Scientist: The target is alpha-L-fucosidase 2 from Sphingomonas, with this sequence: MFDSHPSFQIDGNFGGTAGITEMLVLNRGELVDLLPALPAAWPNGSITGVRLRGGAEIDMIWRDGKLYSLQLRSVVGGSWILRHQQKEWRVTLSPISIYRF

The starting binder is an antibody Fv: VH: DVQLQESGPSLVKPSQTLSLTCSVTGDSITYDYWSWIRKFPGNRLEYMGYVDLRGNAYYNPSLKSRISITRDTSKNQYYLDLNSVTTEDTATYYCANGLFEYWGQGTLVTVSA VL: DIVLTQSPATLSVTPGNSVSLSCRASQSVYSFLHWYQQKSHESPRLLIKFDDTRESGIPSRFSGSGSGTDFTLSINSVETEDFGMYFCQQFFASLTTFGGGTKLEIK

A model of the two together, with the target as the first chain:
């Protein structure tokens, strides 16, 4: 049972959190679903260091059950389609670059 | 309820380093990204950079060689250092959170001999 | 850099009338656009986030619309407290940028 509090923080690189990670960030190919199964018990929180296919990492903050901000970092570059609540946008990164909103 | 307050000198001489502190109350700075923005005479706003959840900083390329943004989580503060200032750095400096929902009151810094 | 062009630079209005303020981006920013109000000697105040979502505590007479490159802030029945500067900001690109502002003043 996850603890309900103002901010839930998790390191996505920690192997014991794999199931929790997929509720927050689900990557299939170039598609990245953001908060696809966010528990109502965690209205606010963050996750850091989620590895994506293609060699990128994502950090994400959510507030009131919705995407607040994210940072996508890539060493090798690539292109991803980010999706949240029926909205999609493409992010293309050069090597050794970062995307943030 | 989050509040931000800038502090530092109001007058800095050319070639010196401008150093500002943002004190954050009402939330831990580890829960968000934290930015510096400045407003020049004539109402032009310029984003300077931010510090992320990990404490890494990212800067406007126009300032990259002169700027440093750091934080101290034990004091719940983050900082701006801008080196080698000129009169063109005269501006009102603001701190703000990640989505710019909360802004400090701003501090006018004049660079003058 | 993504350039945001705000128009008009100045907009004179009699209280009670409605106005629209324009922000045009040099390339698509999707819906990643904020609107701010700044009165003299005050900090910017976030009005509209993500193009069309009113920040908590902002009166319903403010609304945002548009997408991609063309965005509009609408103020229905302007009140005397609404006079001041209005800025748009894009945060789609890694380097966030601001528009030059629209001054809303009493006619």
């Amino acid at each position: 049972m996850f603890d309900s509090h103002p901010s839930f923080q998790i390191d996505g690189n920690f192997g014991g959190t794999a199931g929790i990670t997929e509720m927050l960030v689900l990557n299939r190919g170039e598609l990245v679903d953001l908060l696809p199964a966010l528990p109502a018990a965690w209205p606010n929180g963050s996750i850091t260091g989620v590895r994506l296919r293609g060699g990128a990492e994502i950090d994400m903050i959510w507030r009131d059950g919705k995407l607040y901000s994210l940072q996508l970092r890539s060493v090798v570059g690539g292109s991803w389609i980010l999706r949240h609540q029926q909205k999609e946008w493409r992010v293309t990164l050069s090597p050794i670059s970062i995307y943030r909103f | 309820d989050v509040q931000l307050q800038e502090s530092g000198p109001s007058l800095v001489k050319p070639s010196q380093t401008l150093s500002l502190t943002c004190s954050v109350t009402g939330d831990s700075i580890t829960y968000d990204y934290w930015s510096w923005i400045r407003k020049f005479p004539g109402n032009r706003l310029e984003y300077m950079g931010y510090v992320d959840l990990r404490g890494n900083a990212y800067y406007n390329p126009s300032l990259k060689s002169r700027i440093s943004i750091t934080r101290d989580t034990s004091k719940n503060q983050y900082y701006l250092d801008l080196n080698s200032v000129t009169t063109e750095d005269t501006a009102t400096y603001y701190c703000a959170n990640g989505l710019f929902e909360y802004w400090g009151q701003g501090t006018l810094v004049t660079v003058s001999a | 850099d993504i350039v945001l062009t705000q128009s008009p630079a100045t907009l004179s209005v009699t209280p009670g009338n409605s106005v629209s303020l324009s922000c045009r981006a040099s390339q698509s920013v999707y819906s990643f656009l904020h609107w701010y109000q700044q009165k003299s000697h005050e900090s910017p105040r976030l009005l509209i986030k993500f193009d069309d979502t009113r920040e908590s505590g902002i009166p319903s007479r403010f609304s945002g619309s548009g997408s991609g490159t063309d965005f509009t802030l609408s103020i229905n029945s302007v009140e005397t407290e609404d006079f001041g500067m209005y800025f748009c900001q894009q945060f789609f690109a890694s380097l966030t940028t601001f528009g030059g502002g629209t001054k809303l003043e009493i006619k």

Where do they meet?

Colleague: Mostly on the target's strands. I prefix heavy-chain residues with H: and light-chain residues with L:, numbered sequentially along each chain, and leave target residues bare. The heavy chain covers I61, Y68, Q71 and R100, while light-chain aromatics gather around W89, Y99 and F101. Every structure here is modelled, and every binding outcome is a prediction from that model, not a measurement.

Scientist: With that Fv as the parent sequence, what does L:A93E do in CDR-L3?

Colleague: Predicted binding is unchanged. Alanine only grazes R100, and glutamate does the same, forming no salt bridge. Neighbouring L:S94 gains a hydrogen bond to the R100 backbone without evident benefit, so alanine stays.

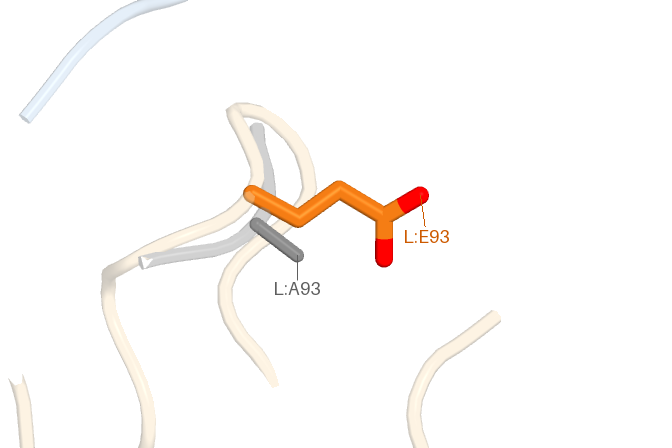
L:A93E has no target residue near enough to draw; close-ups show old side chains in gray, new ones in orange and target residues in blue. Each close-up shows one of several predicted models, with close polar atoms joined by dashes; the description keeps to bonds found in a majority of the models.

Scientist: And H:D32Y, in CDR-H1?

Colleague: Predicted affinity falls sharply. The aspartate lies against Y68 and hydrogen-bonds to it. The mutant cannot be placed reliably, so I can only infer that a bulky ring does not fit where a short polar group did.

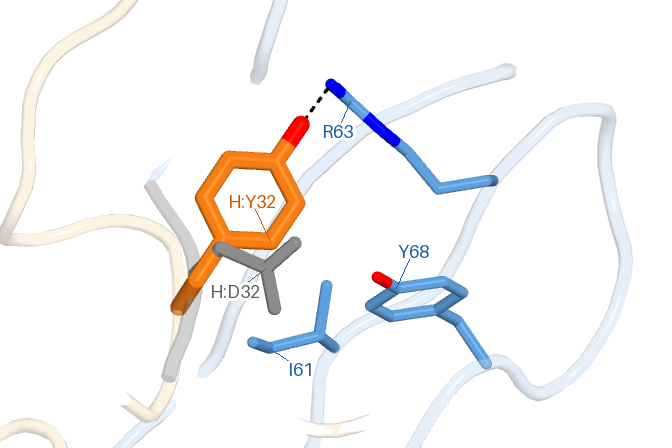
H:D32Y is shown with target I61, R63 and Y68.

Scientist: What about H:D52M with H:L53Q, in CDR-H2?

Colleague: The pair is computed to be strongly unfavorable. In the parent sequence, H:D52 hydrogen-bonds to Q71, and H:L53 rests on T48 and I61. Swapping polar for greasy and greasy for polar could spoil both contacts, but there is no dependable model of this complex, and neither substitution can be blamed alone.

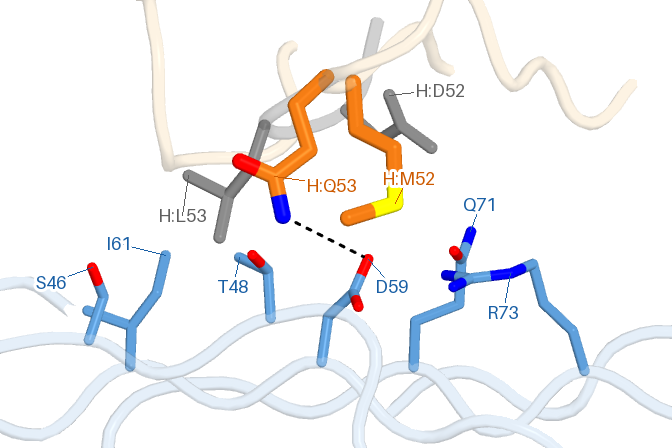
H:D52M and H:L53Q appear with target T48, D59, I61 and Q71.

Scientist: How does H:Y31N fare in CDR-H1?

Colleague: Predicted affinity holds level. The ring's packing against S7 and Q9 gives way to a hydrogen bond with Q9, while the backbone bond to R63 persists. That looks like an even trade, and the substitution is not kept.

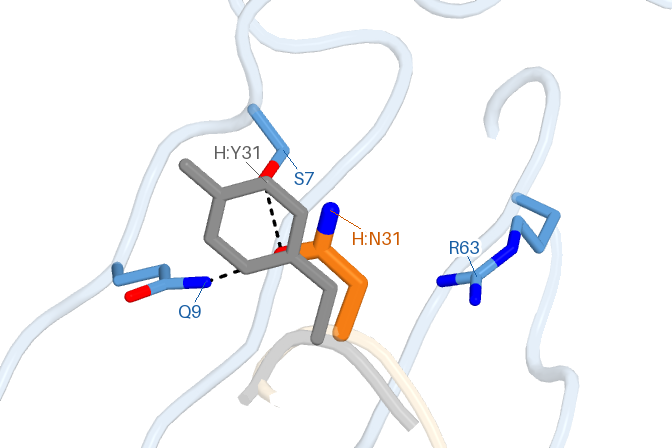
H:Y31N is drawn beside target S7, Q9 and R63.

Scientist: H:D52 sits near another acid, D59. What happens with H:D52H?

Colleague: Predicted binding is reduced. Histidine replaces that repulsion with a hydrogen bond to D59, but gives up Q71. The salt bridge from H:R54 to D59 also goes, as does packing of H:L53 on T48 and H:Y33 on R100. These losses seem to outweigh the gains, which include a backbone bond from L:F92 to Y99.

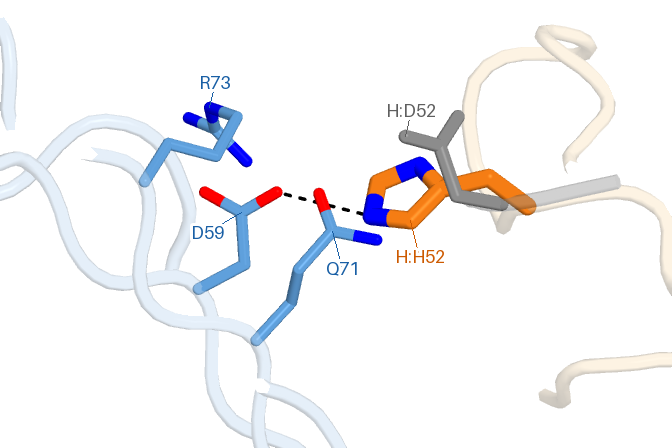
H:D52H is shown among target D59, Q71 and R73.

Scientist: And H:Y58F in CDR-H2 together with H:L99N in CDR-H3?

Colleague: That mutant is computed to be about neutral, and is not carried forward. Without its hydroxyl, H:F58 no longer holds against Q71 and I98. H:N99 keeps leucine's contacts with Y68 and adds a hydrogen bond to it. A loss and a gain may cancel, or both may matter little.

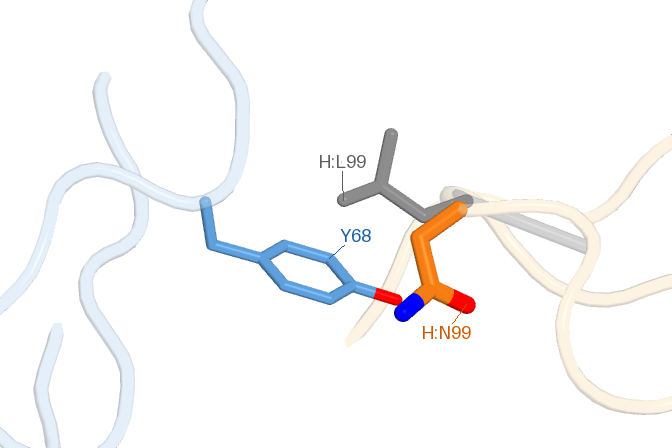
H:L99N appears with target Y68.

Scientist: What if H:L99P is paired with L:Y30F, in CDR-L1?

Colleague: Predicted affinity falls. Proline still touches Y68, but the backbone hydrogen bond is gone, and L:F30 meets W89 as tyrosine did. Proline's rigid backbone or the missing hydroxyl could be responsible; the pair does not separate them.

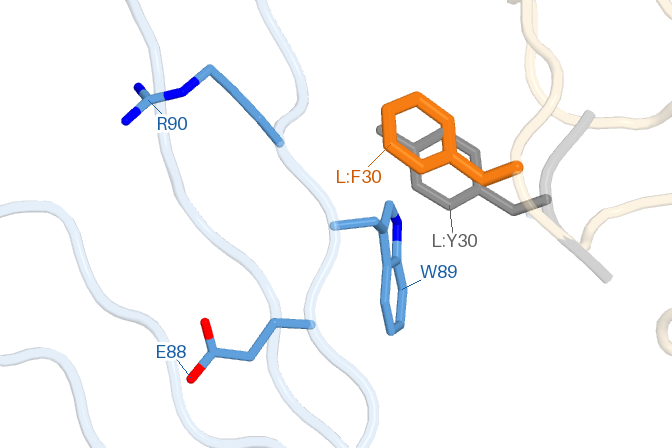
L:Y30F is drawn with target E88, W89 and R90.

Scientist: How about H:L53Y with the CDR-L1 substitution L:F32Y?

Colleague: Predicted binding is greatly reduced, and no trustworthy pose emerges. H:L53 normally sits on T48 and I61, and L:F32 on W89 and F101. Both substitutions add bulk and a hydroxyl to packed positions, so crowding at either is plausible.

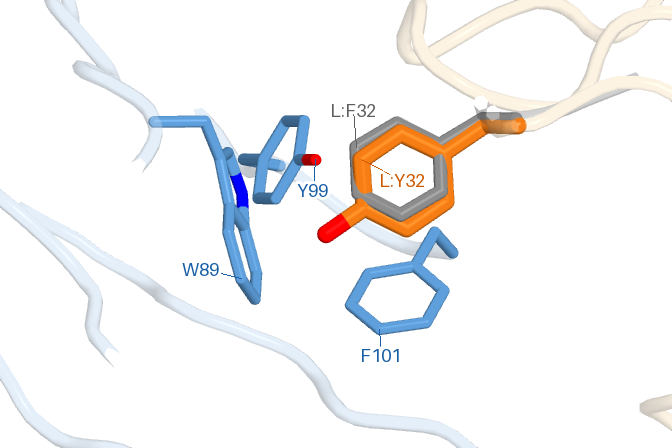
L:F32Y, laid onto the earlier design's pose, is shown with target W89, Y99 and F101.

Scientist: What comes of H:Y31K plus L:F92I, in CDR-L3?

Colleague: Together they are computed to be unfavorable. Lysine keeps the backbone bond to R63 but leaves S7 and Q9. Isoleucine stays on Y99, adding a backbone bond, but loses W89. New packing by L:F91 and L:S94 apparently does not compensate. Since asparagine can replace H:Y31, I suspect the lost W89 contact, though it is not isolated.

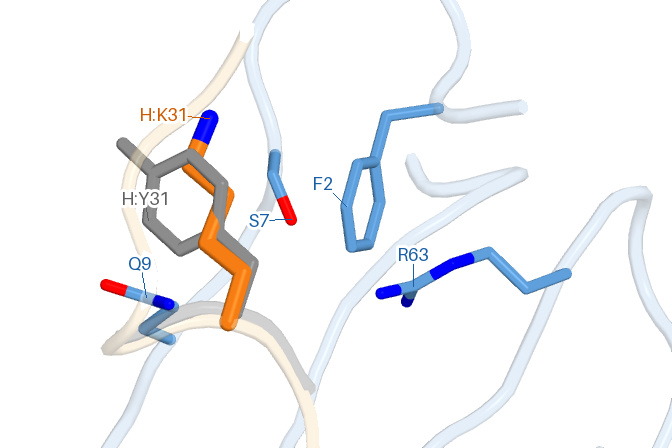
H:Y31K appears with target F2, S7, Q9 and R63.

Scientist: And H:Y31R with H:S35D, both in CDR-H1?

Colleague: Predicted affinity rises, and this mutant becomes the parent sequence. Arginine keeps the backbone bond to R63 while losing tyrosine's packing. Where serine scarcely reached R100, aspartate forms a salt bridge, and H:Y33 gains contact with S69. An acid suits that target arginine, but the credit belongs to the pair.

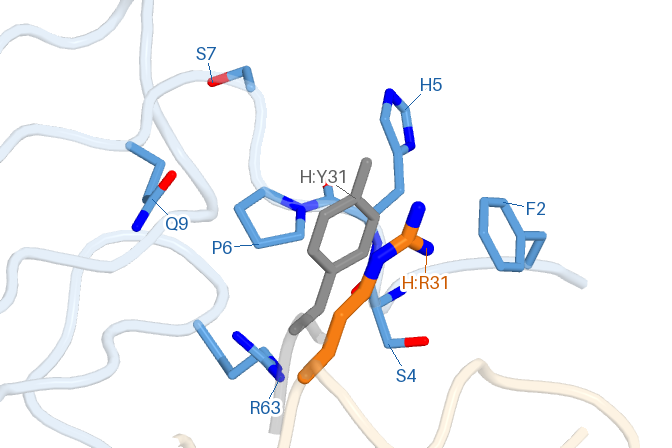
H:Y31R is shown with target residues including H5, S7, Q9 and R63.

Scientist: On that new parent sequence, what does L:F32K do?

Colleague: It lowers predicted affinity. Phenylalanine touches both W89 and F101, whereas lysine retains only F101. L:Y30 also loses a hydrogen bond to the R90 backbone, although H:R54 gains a salt bridge with E57. A flexible, charged chain seems a poor match for this aromatic patch.

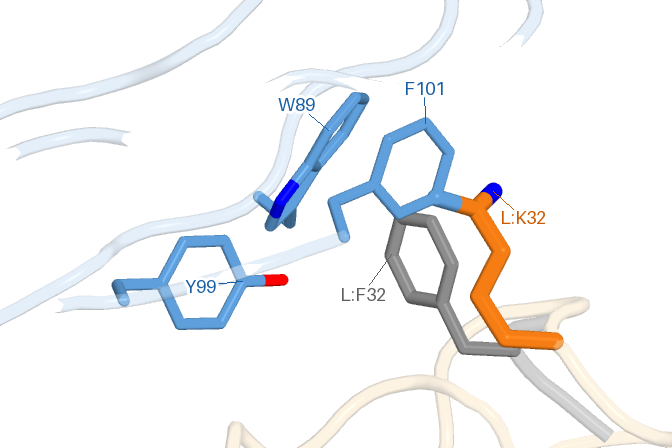
L:F32K is drawn with target W89, Y99 and F101.

Scientist: What about H:G26K in CDR-H1 with H:Y50N in CDR-H2?

Colleague: Predicted affinity drops steeply. H:G26 hardly meets the target, and neither does its replacement. H:Y50 hydrogen-bonds to Q71 and lies against R100, and the shorter asparagine sustains neither contact. The bond from framework H:Y47 to R100 and the packing of H:D52 on Q71 go too. Losing the tyrosine is the likelier cause, though replacing glycine could also strain its loop.

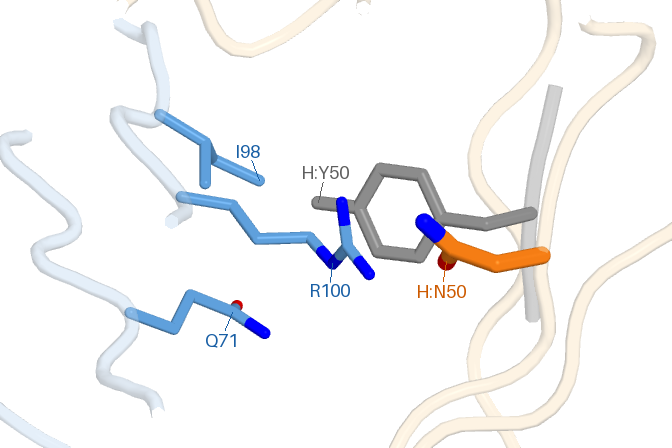
H:Y50N appears with target Q71, I98 and R100.

Scientist: And L:F32I?

Colleague: This one is computed to be highly unfavorable. Isoleucine still touches W89 and F101, and L:F91 gains contact with R100, while L:Y30 again loses its bond to R90. The contacts do not explain so large a fall. Perhaps a branched side chain cannot reproduce the fit of a flat ring.

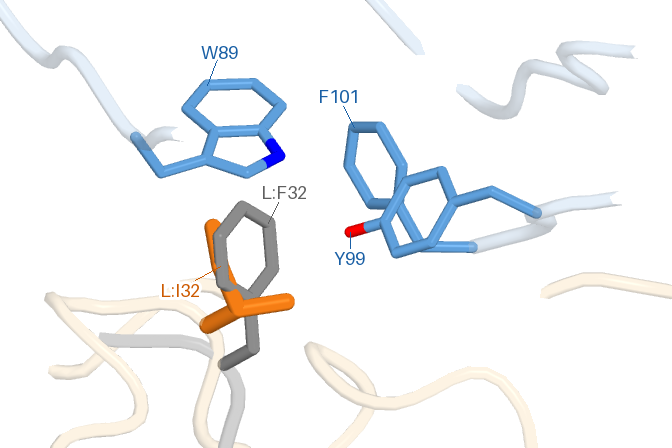
L:F32I is shown beside target W89, Y99 and F101.

Scientist: What does H:Y33F do in CDR-H1?

Colleague: Predicted binding is improved, so it joins the parent sequence. The ring keeps I61, S69, L70 and R100, and now rests against Q71 instead of hydrogen-bonding to its backbone. H:Y50 gains packing on Q71 and H:R54 a salt bridge with E57, while H:L99 loses its backbone bond to Y68. Removing the hydroxyl may let the ring settle more comfortably.

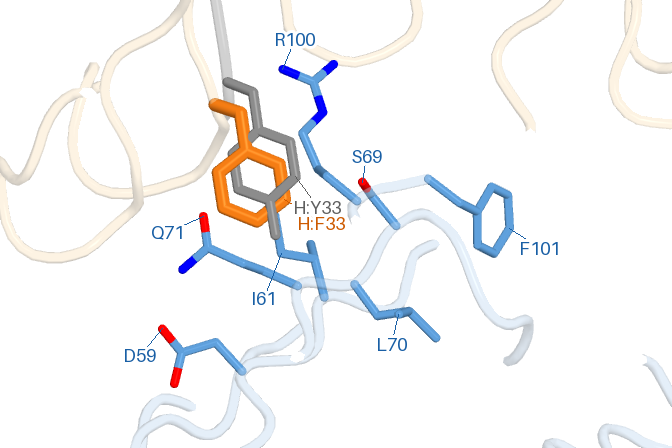
H:Y33F is drawn with target I61, S69, L70, Q71 and R100.

Scientist: And H:D35A?

Colleague: Predicted binding is essentially unchanged, so aspartate stays. Alanine gives up the R100 salt bridge; H:D27 also loses its bridge to R63, and H:D32 its hold on Y68. New packing of H:R54 on T48 and H:E101 on Y68 may compensate. The R100 bridge therefore looks dispensable here, which cautions against crediting it with the earlier gain.

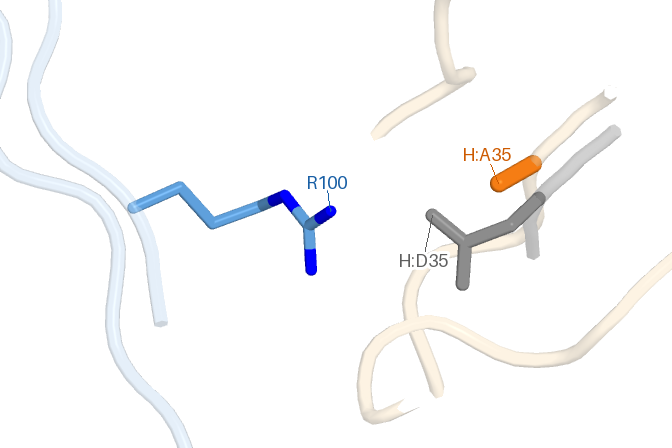
H:D35A appears with target R100.

Scientist: Which design comes out best overall?

Colleague: The one carrying H:Y31R, H:Y33F and H:S35D, whose predicted binding is much improved over the start: VH: DVQLQESGPSLVKPSQTLSLTCSVTGDSITRDFWDWIRKFPGNRLEYMGYVDLRGNAYYNPSLKSRISITRDTSKNQYYLDLNSVTTEDTATYYCANGLFEYWGQGTLVTVSA VL: DIVLTQSPATLSVTPGNSVSLSCRASQSVYSFLHWYQQKSHESPRLLIKFDDTRESGIPSRFSGSGSGTDFTLSINSVETEDFGMYFCQQFFASLTTFGGGTKLEIK

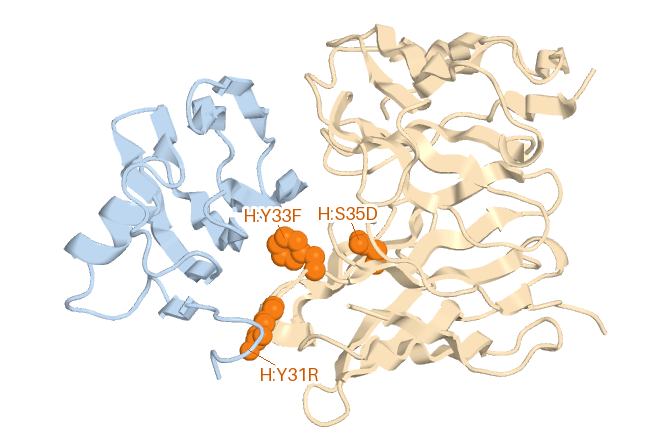
The final complex shows the target in pale blue and the binder in pale orange, with the side chains of H:R31, H:F33 and H:D35 as orange spheres.

Scientist: So what does this target want from a binder?

Colleague: The predictions favor an aromatic core, with H:F33 spanning I61, Q71 and R100, and H:Y50 hydrogen-bonding to Q71. In the light chain they favor phenylalanine at L:F32 against W89 and F101, and probably at L:F92. Around these, they prefer short acids at H:D32 and H:D52, bonding to Y68 and Q71. The best model also has H:L53 on T48 and I61, and H:R54 paired with E57 and D59. H:R31 and H:D35 help as a pair, though each position tolerates another residue.

The predictions argue against tyrosine at H:D32, histidine at H:D52, and lysine or isoleucine at L:F32. Less certainly, because the evidence comes from paired substitutions, they discourage shortening H:Y50, replacing H:L53 or putting proline at H:L99.